# Fitting a nanobody to the strands and loops of a glyoxalase

This site on a glyoxalase from an Oscillospiraceae bacterium mixes aromatic and aliphatic side chains with acids, bases and polar loop groups. A binder has to cover the greasy parts while compensating any polar group that it strips of water.

Target sequence: MKLKSVLIVVKDIEKSRKFYHDLFGIDLVLDNDGNMILTEGLVLQDERIWKNFLGKDIVSKSNSCELYFEEQDIEAFIEKLERMYPNIEYVNRLMTHSWGQRVIRFYDLDGNLIEVGTPV

Starting nanobody (VHH): QVQLAESGGGLVQAGGSLRLSCAASGRDLGVNIDGWFRQAPGKERDFVAGIEFGRFKRYYADSVKGRFTITRDNYKNTLYLQMDSLKPEDTAVYYCKGDQLDEELGTQKDVWGQGTLVTVSS

Structure prediction before any mutation:
């Protein structure tokens, strides 16, 4: 068994596509009108469509899931993040672990949790 | 305020074992206890071992690899250091370290224990 995809729910799918492309270089693979399959197994799903399908509320900032990305030059990443998305909401600003790894945590445009950390 | 407390230090002969524990006292919400350091007399405080909170990857200083094992009991929020095959050069005061985040500012604050002495006799 393999993990094939991770689906995240978003309010504005074109803005989210641009967000993940700008920050992480993730590219569109297939646009299914309200659902976008991206590279790395990431799927963007329109919130209104998904809520209607499930019959359940979508909870922003639930913190029940985290996407982790690796970045060698985390300072350059932070500069780009803040320049392109100046209203981004941090969960933690840059911190350094005892073993030397450096990490940040923030929410995407829809309250999905992201961590970016350096390779060790 | 959160305080960290180490225990389990003592005198042991070379080749022996000790198990150190570290726990938070008081309210421990928002403290990630994840690392061990040591300071020998006249030396700077050195990294010994660390463990990532979410992914549980373990890190060791070269001088202790294969001899020391870091573990954490997440439900008790307690950090452990199992020290086997101890050598006289392991003699030091051992400190645990945690990270505390300011929820509003997201800034890191280091939290240290008071230390526990480990003496390894030859």
């Amino acid at each position: 068994m393999k993990l094939k995809s991770v689906l995240i729910v978003v309010k504005d799918i074109e803005k989210s596509r641009k967000f993940y492309h700008d920050l992480f270089g993730i590219d569109l693979v297939l646009d299914n009108d309200g659902n976008m399959i991206l590279t790395e197994g990431l799927v963007l799903q329109d919130e209104r469509i998904w809520k209607n399908f499930l019959g359940k509320d979508i909870v922003s900032k639930s913190n029940s899931c985290e996407l982790y990305f690796e970045e060698q030059d985390i300072e350059a990443f932070i500069e780009k993040l803040e320049r392109m998305y100046p209203n981004i909401e941090y969960v933690n600003r840059l911190m350094t672990h005892s073993w030397g790894q450096r990490v940040i945590r923030f929410y995407d445009l829809d309250g999905n949790l992201i961590e970016v950390g350096t390779p060790v | 305020q959160v305080q960290l407390a180490e225990s389990g230090g003592g005198l042991v002969q070379a080749g022996g074992s000790l198990r150190l524990s570290c726990a938070a006292s008081g309210r421990d919400l928002g403290v990630n206890i994840d690392g061990w350091f040591r300071q020998a007399p006249g030396k700077e405080r050195d990294f010994v071992a660390g463990i990532e909170f979410g992914r549980f990857k373990r890190y060791y200083a070269d001088s202790v690899k294969g001899r020391f094992t870091i573990t954490r009991d997440n439900y008790k929020n307690t950090l452990y250091l199992q020290m086997d095959s101890l050598k006289p050069e392991d003699t030091a005061v051992y400190y645990c370290k945690g990270d505390q985040l300011d929820e509003e500012l997201g800034t890191q604050k280091d939290v240290w224990g008071q230390g526990t002495l480990v003496t390894v006799s030859s």

All structures and binding changes here are computed estimates, and only experiments could confirm them. Residues are numbered sequentially along each chain, without an antibody numbering scheme. Each step modifies the incumbent, meaning the best design so far.

## CDR3 and the target loop around Arg93

Step 1 makes Asp99→Asn and Gly106→Ala in the binder's CDR3, and computed binding goes up. The starting design has no reliable pose for comparison. In the variant, Asn99 just grazes target Met95, while Ala106 rests against target Tyr90 and forms a backbone-to-backbone hydrogen bond with target Arg93. The added methyl may supply packing and steady the loop, and removing a charge near methionine may also help, but the two effects are not separated. Both substitutions carry forward.

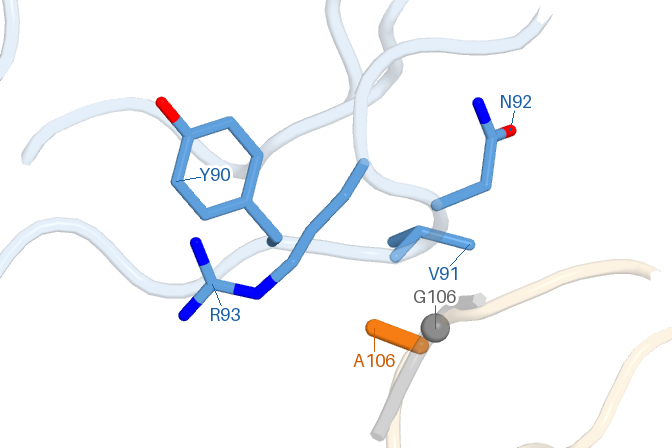
Binder Gly106→Ala beside target Tyr90, Val91, Asn92 and Arg93, with the old residue in gray, the new one in orange and the target residues in blue. In every panel, a dashed line is a polar contact in that particular model; a bond that most other predictions lack is treated as absent in the text.

## CDR2 and the target's glutamates

Step 2 tries Arg55→Asp in CDR2. Computed binding goes down, so the incumbent stays. Arg55 forms salt bridges with target Glu66 and Glu115 and lies against target Tyr68, whereas the aspartate variant cannot be placed with confidence. The likely reason is that a short acid gives up both ion pairs and brings negative charge toward an already acidic patch.

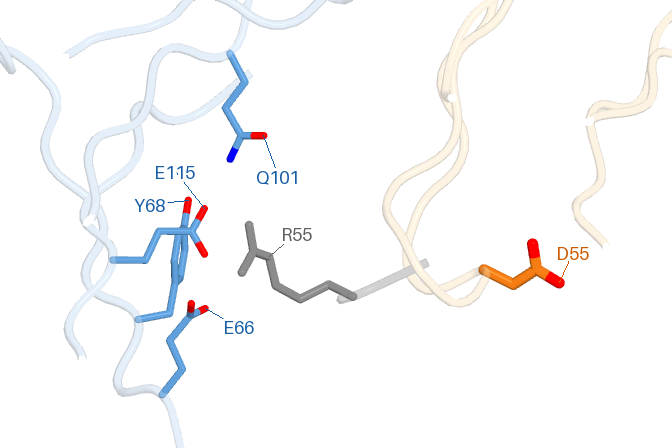
Binder Arg55→Asp, laid onto the earlier design's pose, with target Glu66, Tyr68, Gln101 and Glu115.

## CDR1 near target His97

With Asn32→Asp in CDR1 at step 3, computed binding goes up. Asn32 has no consistent target contact, and Asp32 only brushes target His97. The larger change is nearby, where binder Asp34 gains hydrogen bonds to target His97 and to both the side chain and backbone of target Ser98. The benefit may therefore be indirect, through how CDR1 sits. Asp32 joins the incumbent.

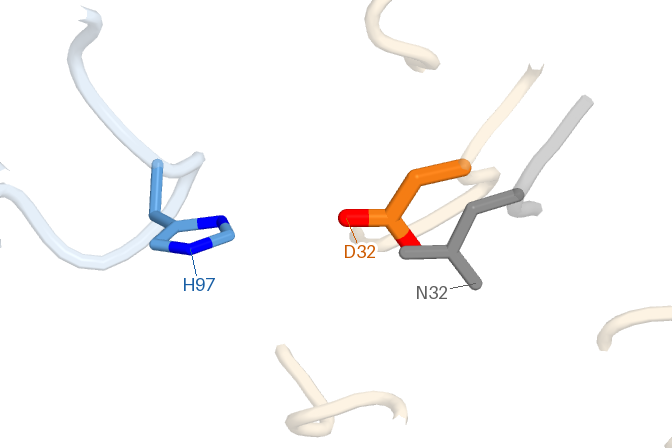
Binder Asn32→Asp with target His97.

## CDR3 over target Asn92 and Met95

Step 4 introduces Gln108→Tyr in CDR3, and computed binding rises, making this the incumbent. Both side chains pack against target Asn92 and Met95, but a broad, rigid ring plausibly covers them better than a flexible amide does. The neighboring binder residue, Thr107, also gains packing against target Arg93.

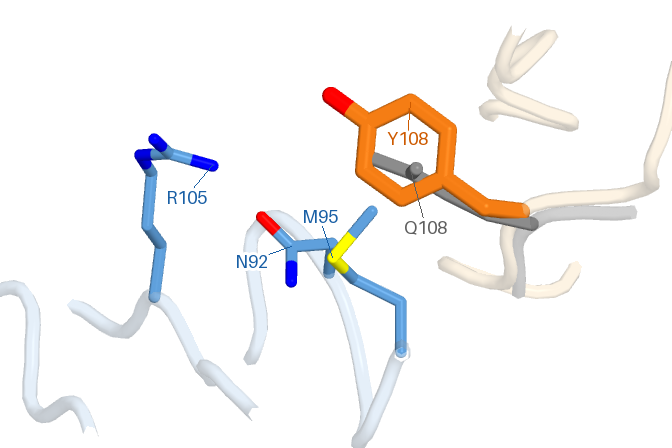
Binder Gln108→Tyr with target Asn92, Met95 and Arg105.

## The target surface from Met95 to Trp99

Step 5 pairs Gly35→Glu in CDR1 with Tyr59→Trp in CDR2, and computed binding goes down. Trp59 keeps the tyrosine's partners, target Trp99 and Val120. Where Gly35 hardly reaches target Ser98, Glu35 hydrogen-bonds to it and packs against it and Trp99. Binder Glu52 also gains a hydrogen bond to target Gln101, and binder Leu101 meets target Val91. However, binder Asp34 loses its hydrogen bonds to Ser98, and binder Phe37 loses its packing there. The new contacts may not repay those displaced, although the bulkier Trp59 could also be responsible. Neither substitution is kept.

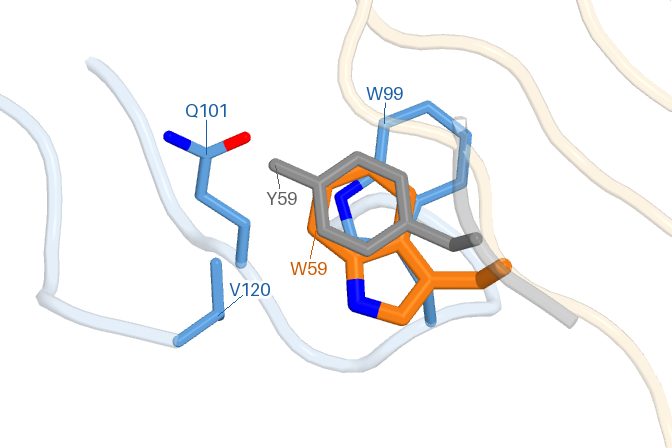
Binder Tyr59→Trp with target Trp99, Gln101 and Val120.

In step 6 the binder takes Tyr59→Ile and Tyr108→Thr, which lower computed binding. Ile59 still touches target Trp99 but loses Val120, and Thr108 keeps target Met95 but loses Asn92. Binder Thr107 comes off target Arg93, and binder Glu52 ends up near the like-charged target Glu115. Although binder Lys57 picks up Val120, the smaller side chains seem to cover this surface less well. Both tyrosines stay.

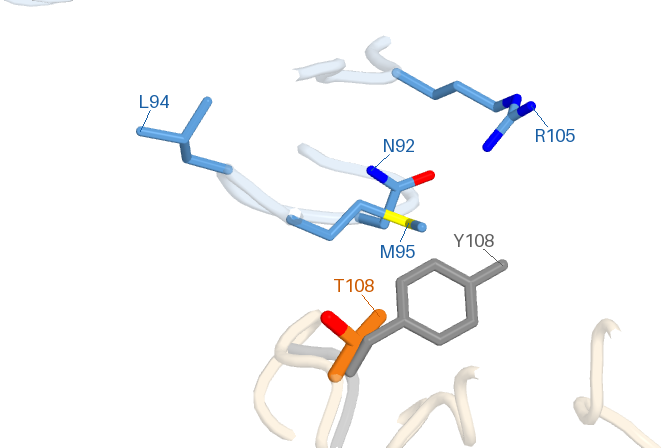
Binder Tyr108→Thr with target Asn92, Leu94, Met95 and Arg105.

Glu52→Thr and Tyr108→Phe make up step 7. Computed binding falls, and the incumbent holds. Binder position 52 still lies against target Trp99, and Phe108 still covers target Asn92 and Met95, so the contacts do not explain the loss or show which substitution causes it.

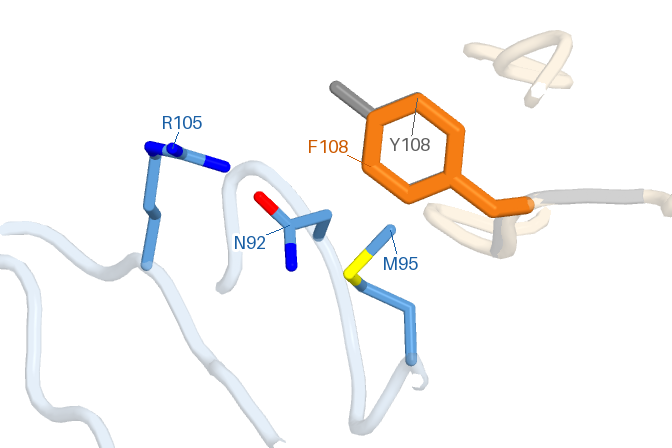
Binder Tyr108→Phe with target Asn92, Met95 and Arg105.

Step 8 combines Ile51→Thr in CDR2 with Asn99→Ser in CDR3, leaving computed binding about the same. Either residue at binder position 51 only skims target Trp99. Binder Asn99, which by now packs against target Met95, gives way to a serine that scarcely reaches it, with no evident net cost. The incumbent is retained.

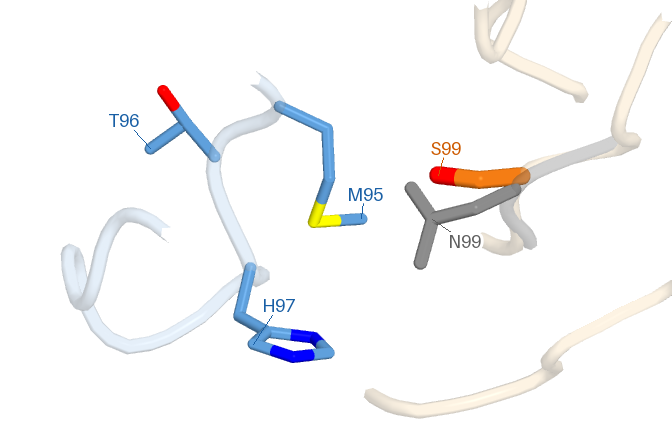
Binder Asn99→Ser with target Met95, Thr96 and His97.

## CDR1 against target Ser98

Step 9 brings Asp34→Arg together with Ile51→Thr, and computed binding goes down sharply. In the incumbent, Asp34 hydrogen-bonds to target His97 and Ser98 and rests on Trp99, while the variant has no dependable pose. Since Thr51 is tolerated in step 8, suspicion falls on Arg34, a long cationic donor replacing a compact acceptor, though it is not tested alone. Both are discarded.

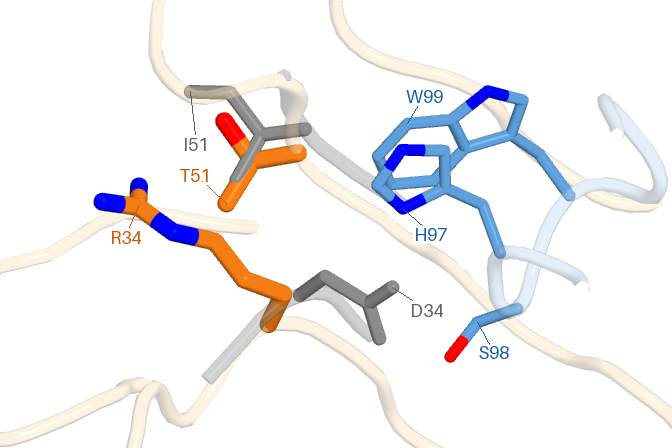
Binder Asp34→Arg and Ile51→Thr with target His97, Ser98 and Trp99.

Gly35→Ile, alone in step 10, sends computed binding far down. Binder Gly35 lightly touches target Ser98, and with isoleucine no convincing pose emerges. A rigid, branched side chain probably crowds the place where binder Asp34 meets the target loop, which would fit the displacement seen with Glu35. Glycine stays.

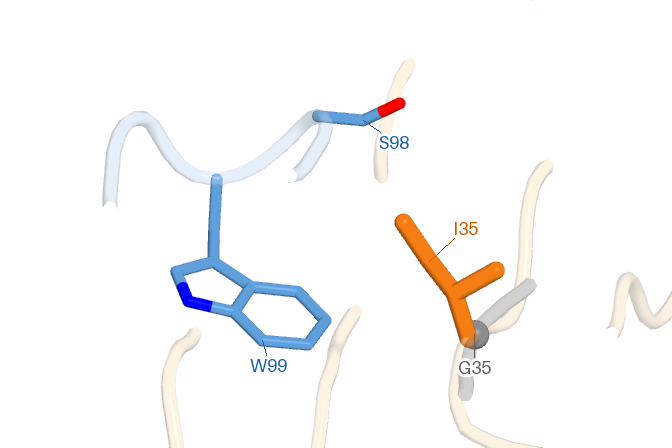
Binder Gly35→Ile with target Ser98 and Trp99.

## Around target Trp99 and the neighboring strands

Step 11 shortens a CDR2 acid with Glu52→Asp, and computed binding is essentially unchanged. Both residues pack against target Trp99, suggesting that this contact does not need glutamate's extra length. The incumbent keeps Glu52.

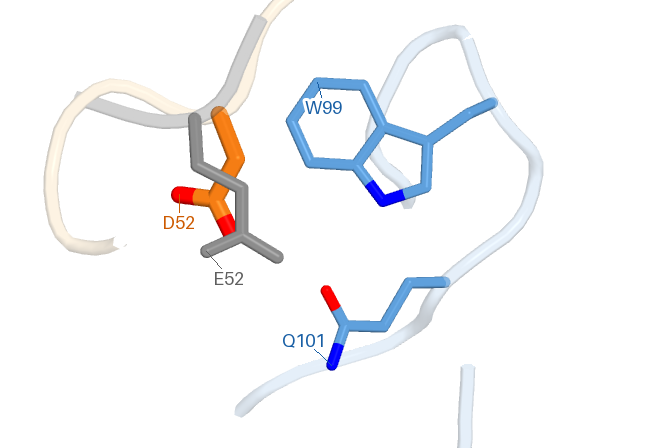
Binder Glu52→Asp with target Trp99 and Gln101.

For step 12, CDR2 receives Glu52→Leu and Arg55→Trp, and computed binding drops. Leu52 preserves the contact with target Trp99, but Trp55 finds no stable partner, giving up arginine's salt bridges to target Glu66 and Glu115 and its packing on Tyr68. Together with step 2, this points to a need for positive charge and reach at binder position 55. The pair is not adopted.

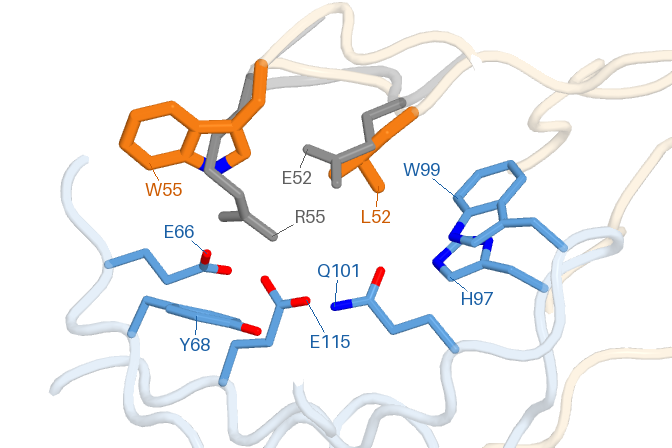
Binder Glu52→Leu and Arg55→Trp with target Glu66, Tyr68, Trp99 and Glu115.

Step 13 tests Gly35→Ser with Glu52→His, and computed binding holds roughly level. His52 lies against target Trp99 as glutamate does. Ser35 and binder Lys97 gain hydrogen bonds to target Ser98, while binder Asp34 loses its bonds to His97 and Ser98. This looks like one polar network traded for another of similar worth, and the incumbent stands.

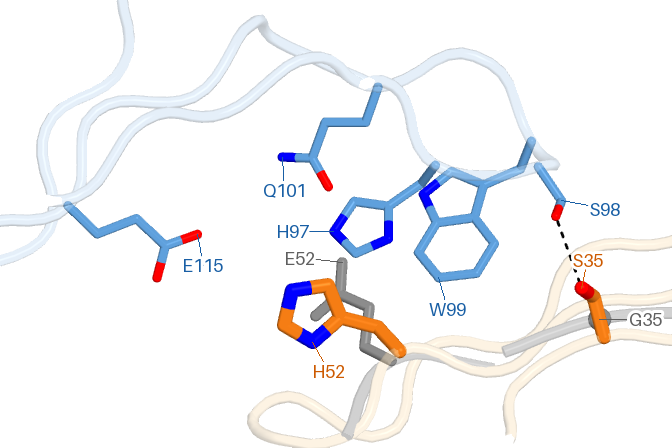
Binder Glu52→His and Gly35→Ser with target His97, Ser98, Trp99, Gln101 and Glu115.

## The CDRs across target Arg93 and Trp99

At step 14, Asp34→Ile in CDR1 and Thr107→Arg in CDR3 produce a large fall in computed binding. The variant has no trustworthy pose and is dropped. Isoleucine cannot reproduce Asp34's side-chain hydrogen bonds to target His97 and Ser98, and arginine puts a positive charge where Thr107 touches target Arg93. Either could account for the loss.

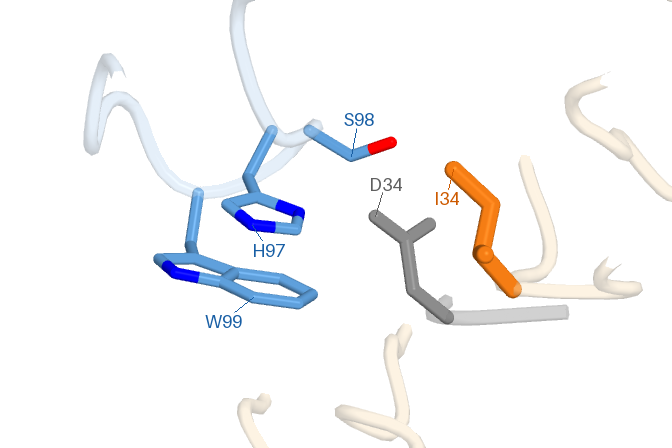
Binder Asp34→Ile with target His97, Ser98 and Trp99.

Step 15 makes Glu52→Lys in CDR2 and Thr107→Glu in CDR3, and computed binding goes up. Lys52 keeps the packing against target Trp99 and adds a hydrogen bond to target Gln101 and a salt bridge to Glu115, although it also approaches the target's positive Arg105. Glu107 packs against target Arg93 as threonine does, with a complementary charge but no salt bridge. The lysine's new partners offer the more visible explanation, but its effect is not isolated. Both enter the incumbent.

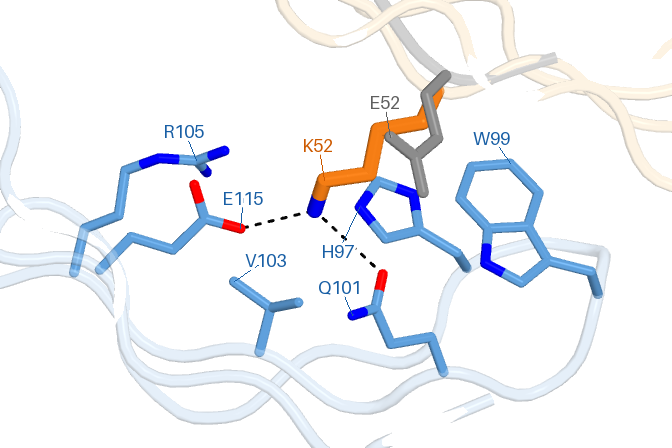
Binder Glu52→Lys with target Trp99, Gln101, Arg105 and Glu115.

Lys52→Asp and Ala106→Gly follow in step 16, where computed binding goes down steeply. Binder Asp52 retains only the contact with target Trp99, losing Gln101 and Glu115. Binder Gly106 keeps the backbone hydrogen bond to target Arg93 but no longer packs against Tyr90. In addition, binder Glu107 leaves Arg93, and binder Arg55 sits near the like-charged target Arg105. Weakening two separate patches at once may explain the size of the drop. The incumbent is unchanged.

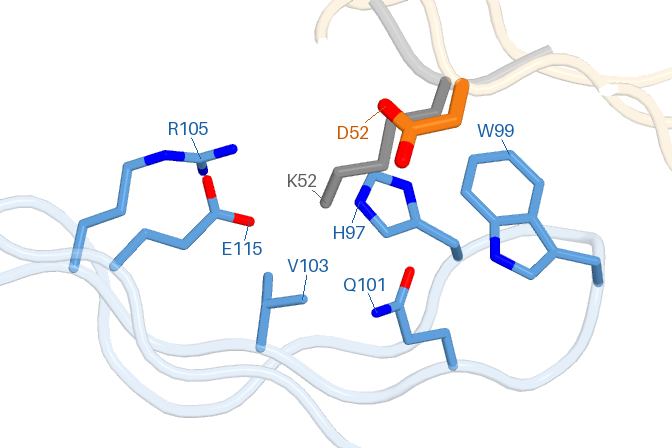
Binder Lys52→Asp with target Trp99, Gln101, Arg105 and Glu115.

## CDR3 beside target Asn92

Step 17 substitutes Leu101→Thr in CDR3, and computed binding goes down. Leucine leans on target Asn92, whereas threonine makes no lasting target contact, probably because it is too short to span the gap. Leu101 stays.

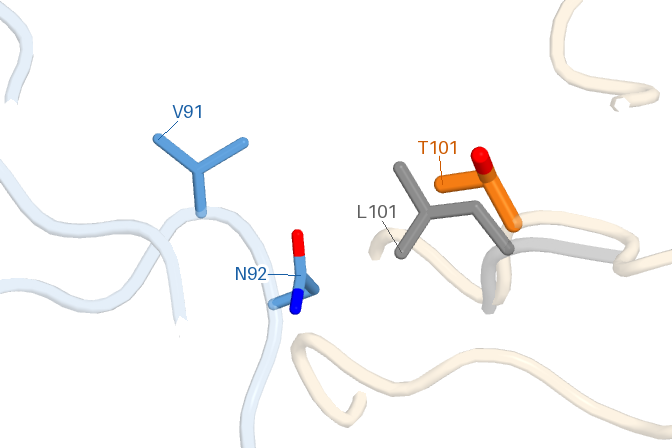
Binder Leu101→Thr with target Val91 and Asn92.

## The whole interface

The best design overall is the incumbent from step 15, with predicted binding far above that of the start. It carries Asn32→Asp, Glu52→Lys, Asp99→Asn, Gly106→Ala, Thr107→Glu and Gln108→Tyr, and its interface is modelled with confidence.

Final sequence: QVQLAESGGGLVQAGGSLRLSCAASGRDLGVDIDGWFRQAPGKERDFVAGIKFGRFKRYYADSVKGRFTITRDNYKNTLYLQMDSLKPEDTAVYYCKGNQLDEELAEYKDVWGQGTLVTVSS

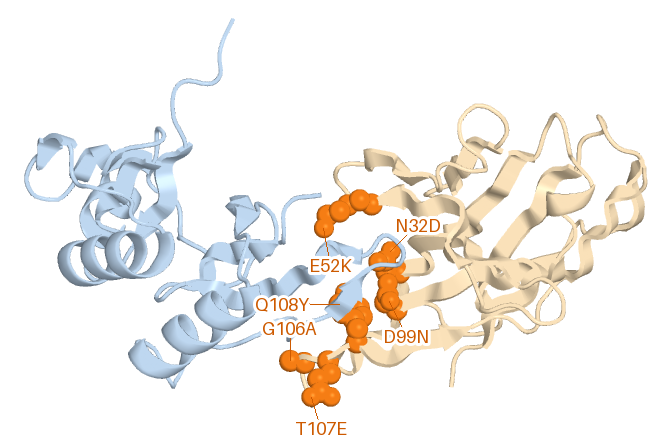
The whole final complex, with the target in pale blue, the binder in pale orange and side chains that differ from the start as orange spheres.

At target His97, Ser98 and Trp99, the predictions favor a compact hydrogen-bond acceptor, binder Asp34, with Asp32 nearby and a small residue at position 35. Binder aromatics complete this patch: framework Phe37 and Phe47 meet Ser98, while Phe47 and Tyr59 cover Trp99. Toward target Glu66 and Glu115, the preference is for long cations, with binder Arg55 bridging both acids and Lys52 reaching Glu115.

Along target Tyr90 to Thr96, the predictions favor close packing and hydrogen bonds to the backbone. In the binder's CDR3, that means a small Ala106 on Tyr90, Glu107 on Arg93, an aliphatic Leu101 on Asn92, a neutral Asn99 on Met95 and an aromatic Tyr108 across Asn92 and Met95. Binder Ala106 and Lys97 bond to the target backbone at Arg93 and Thr96, respectively.

On the binder, single substitutions argue against an acid at 55, branched bulk at 35 and a short polar residue at 101. Paired substitutions argue, less directly, against replacing Asp34, exchanging the tyrosines at 59 and 108, or giving up Lys52 and Ala106 together.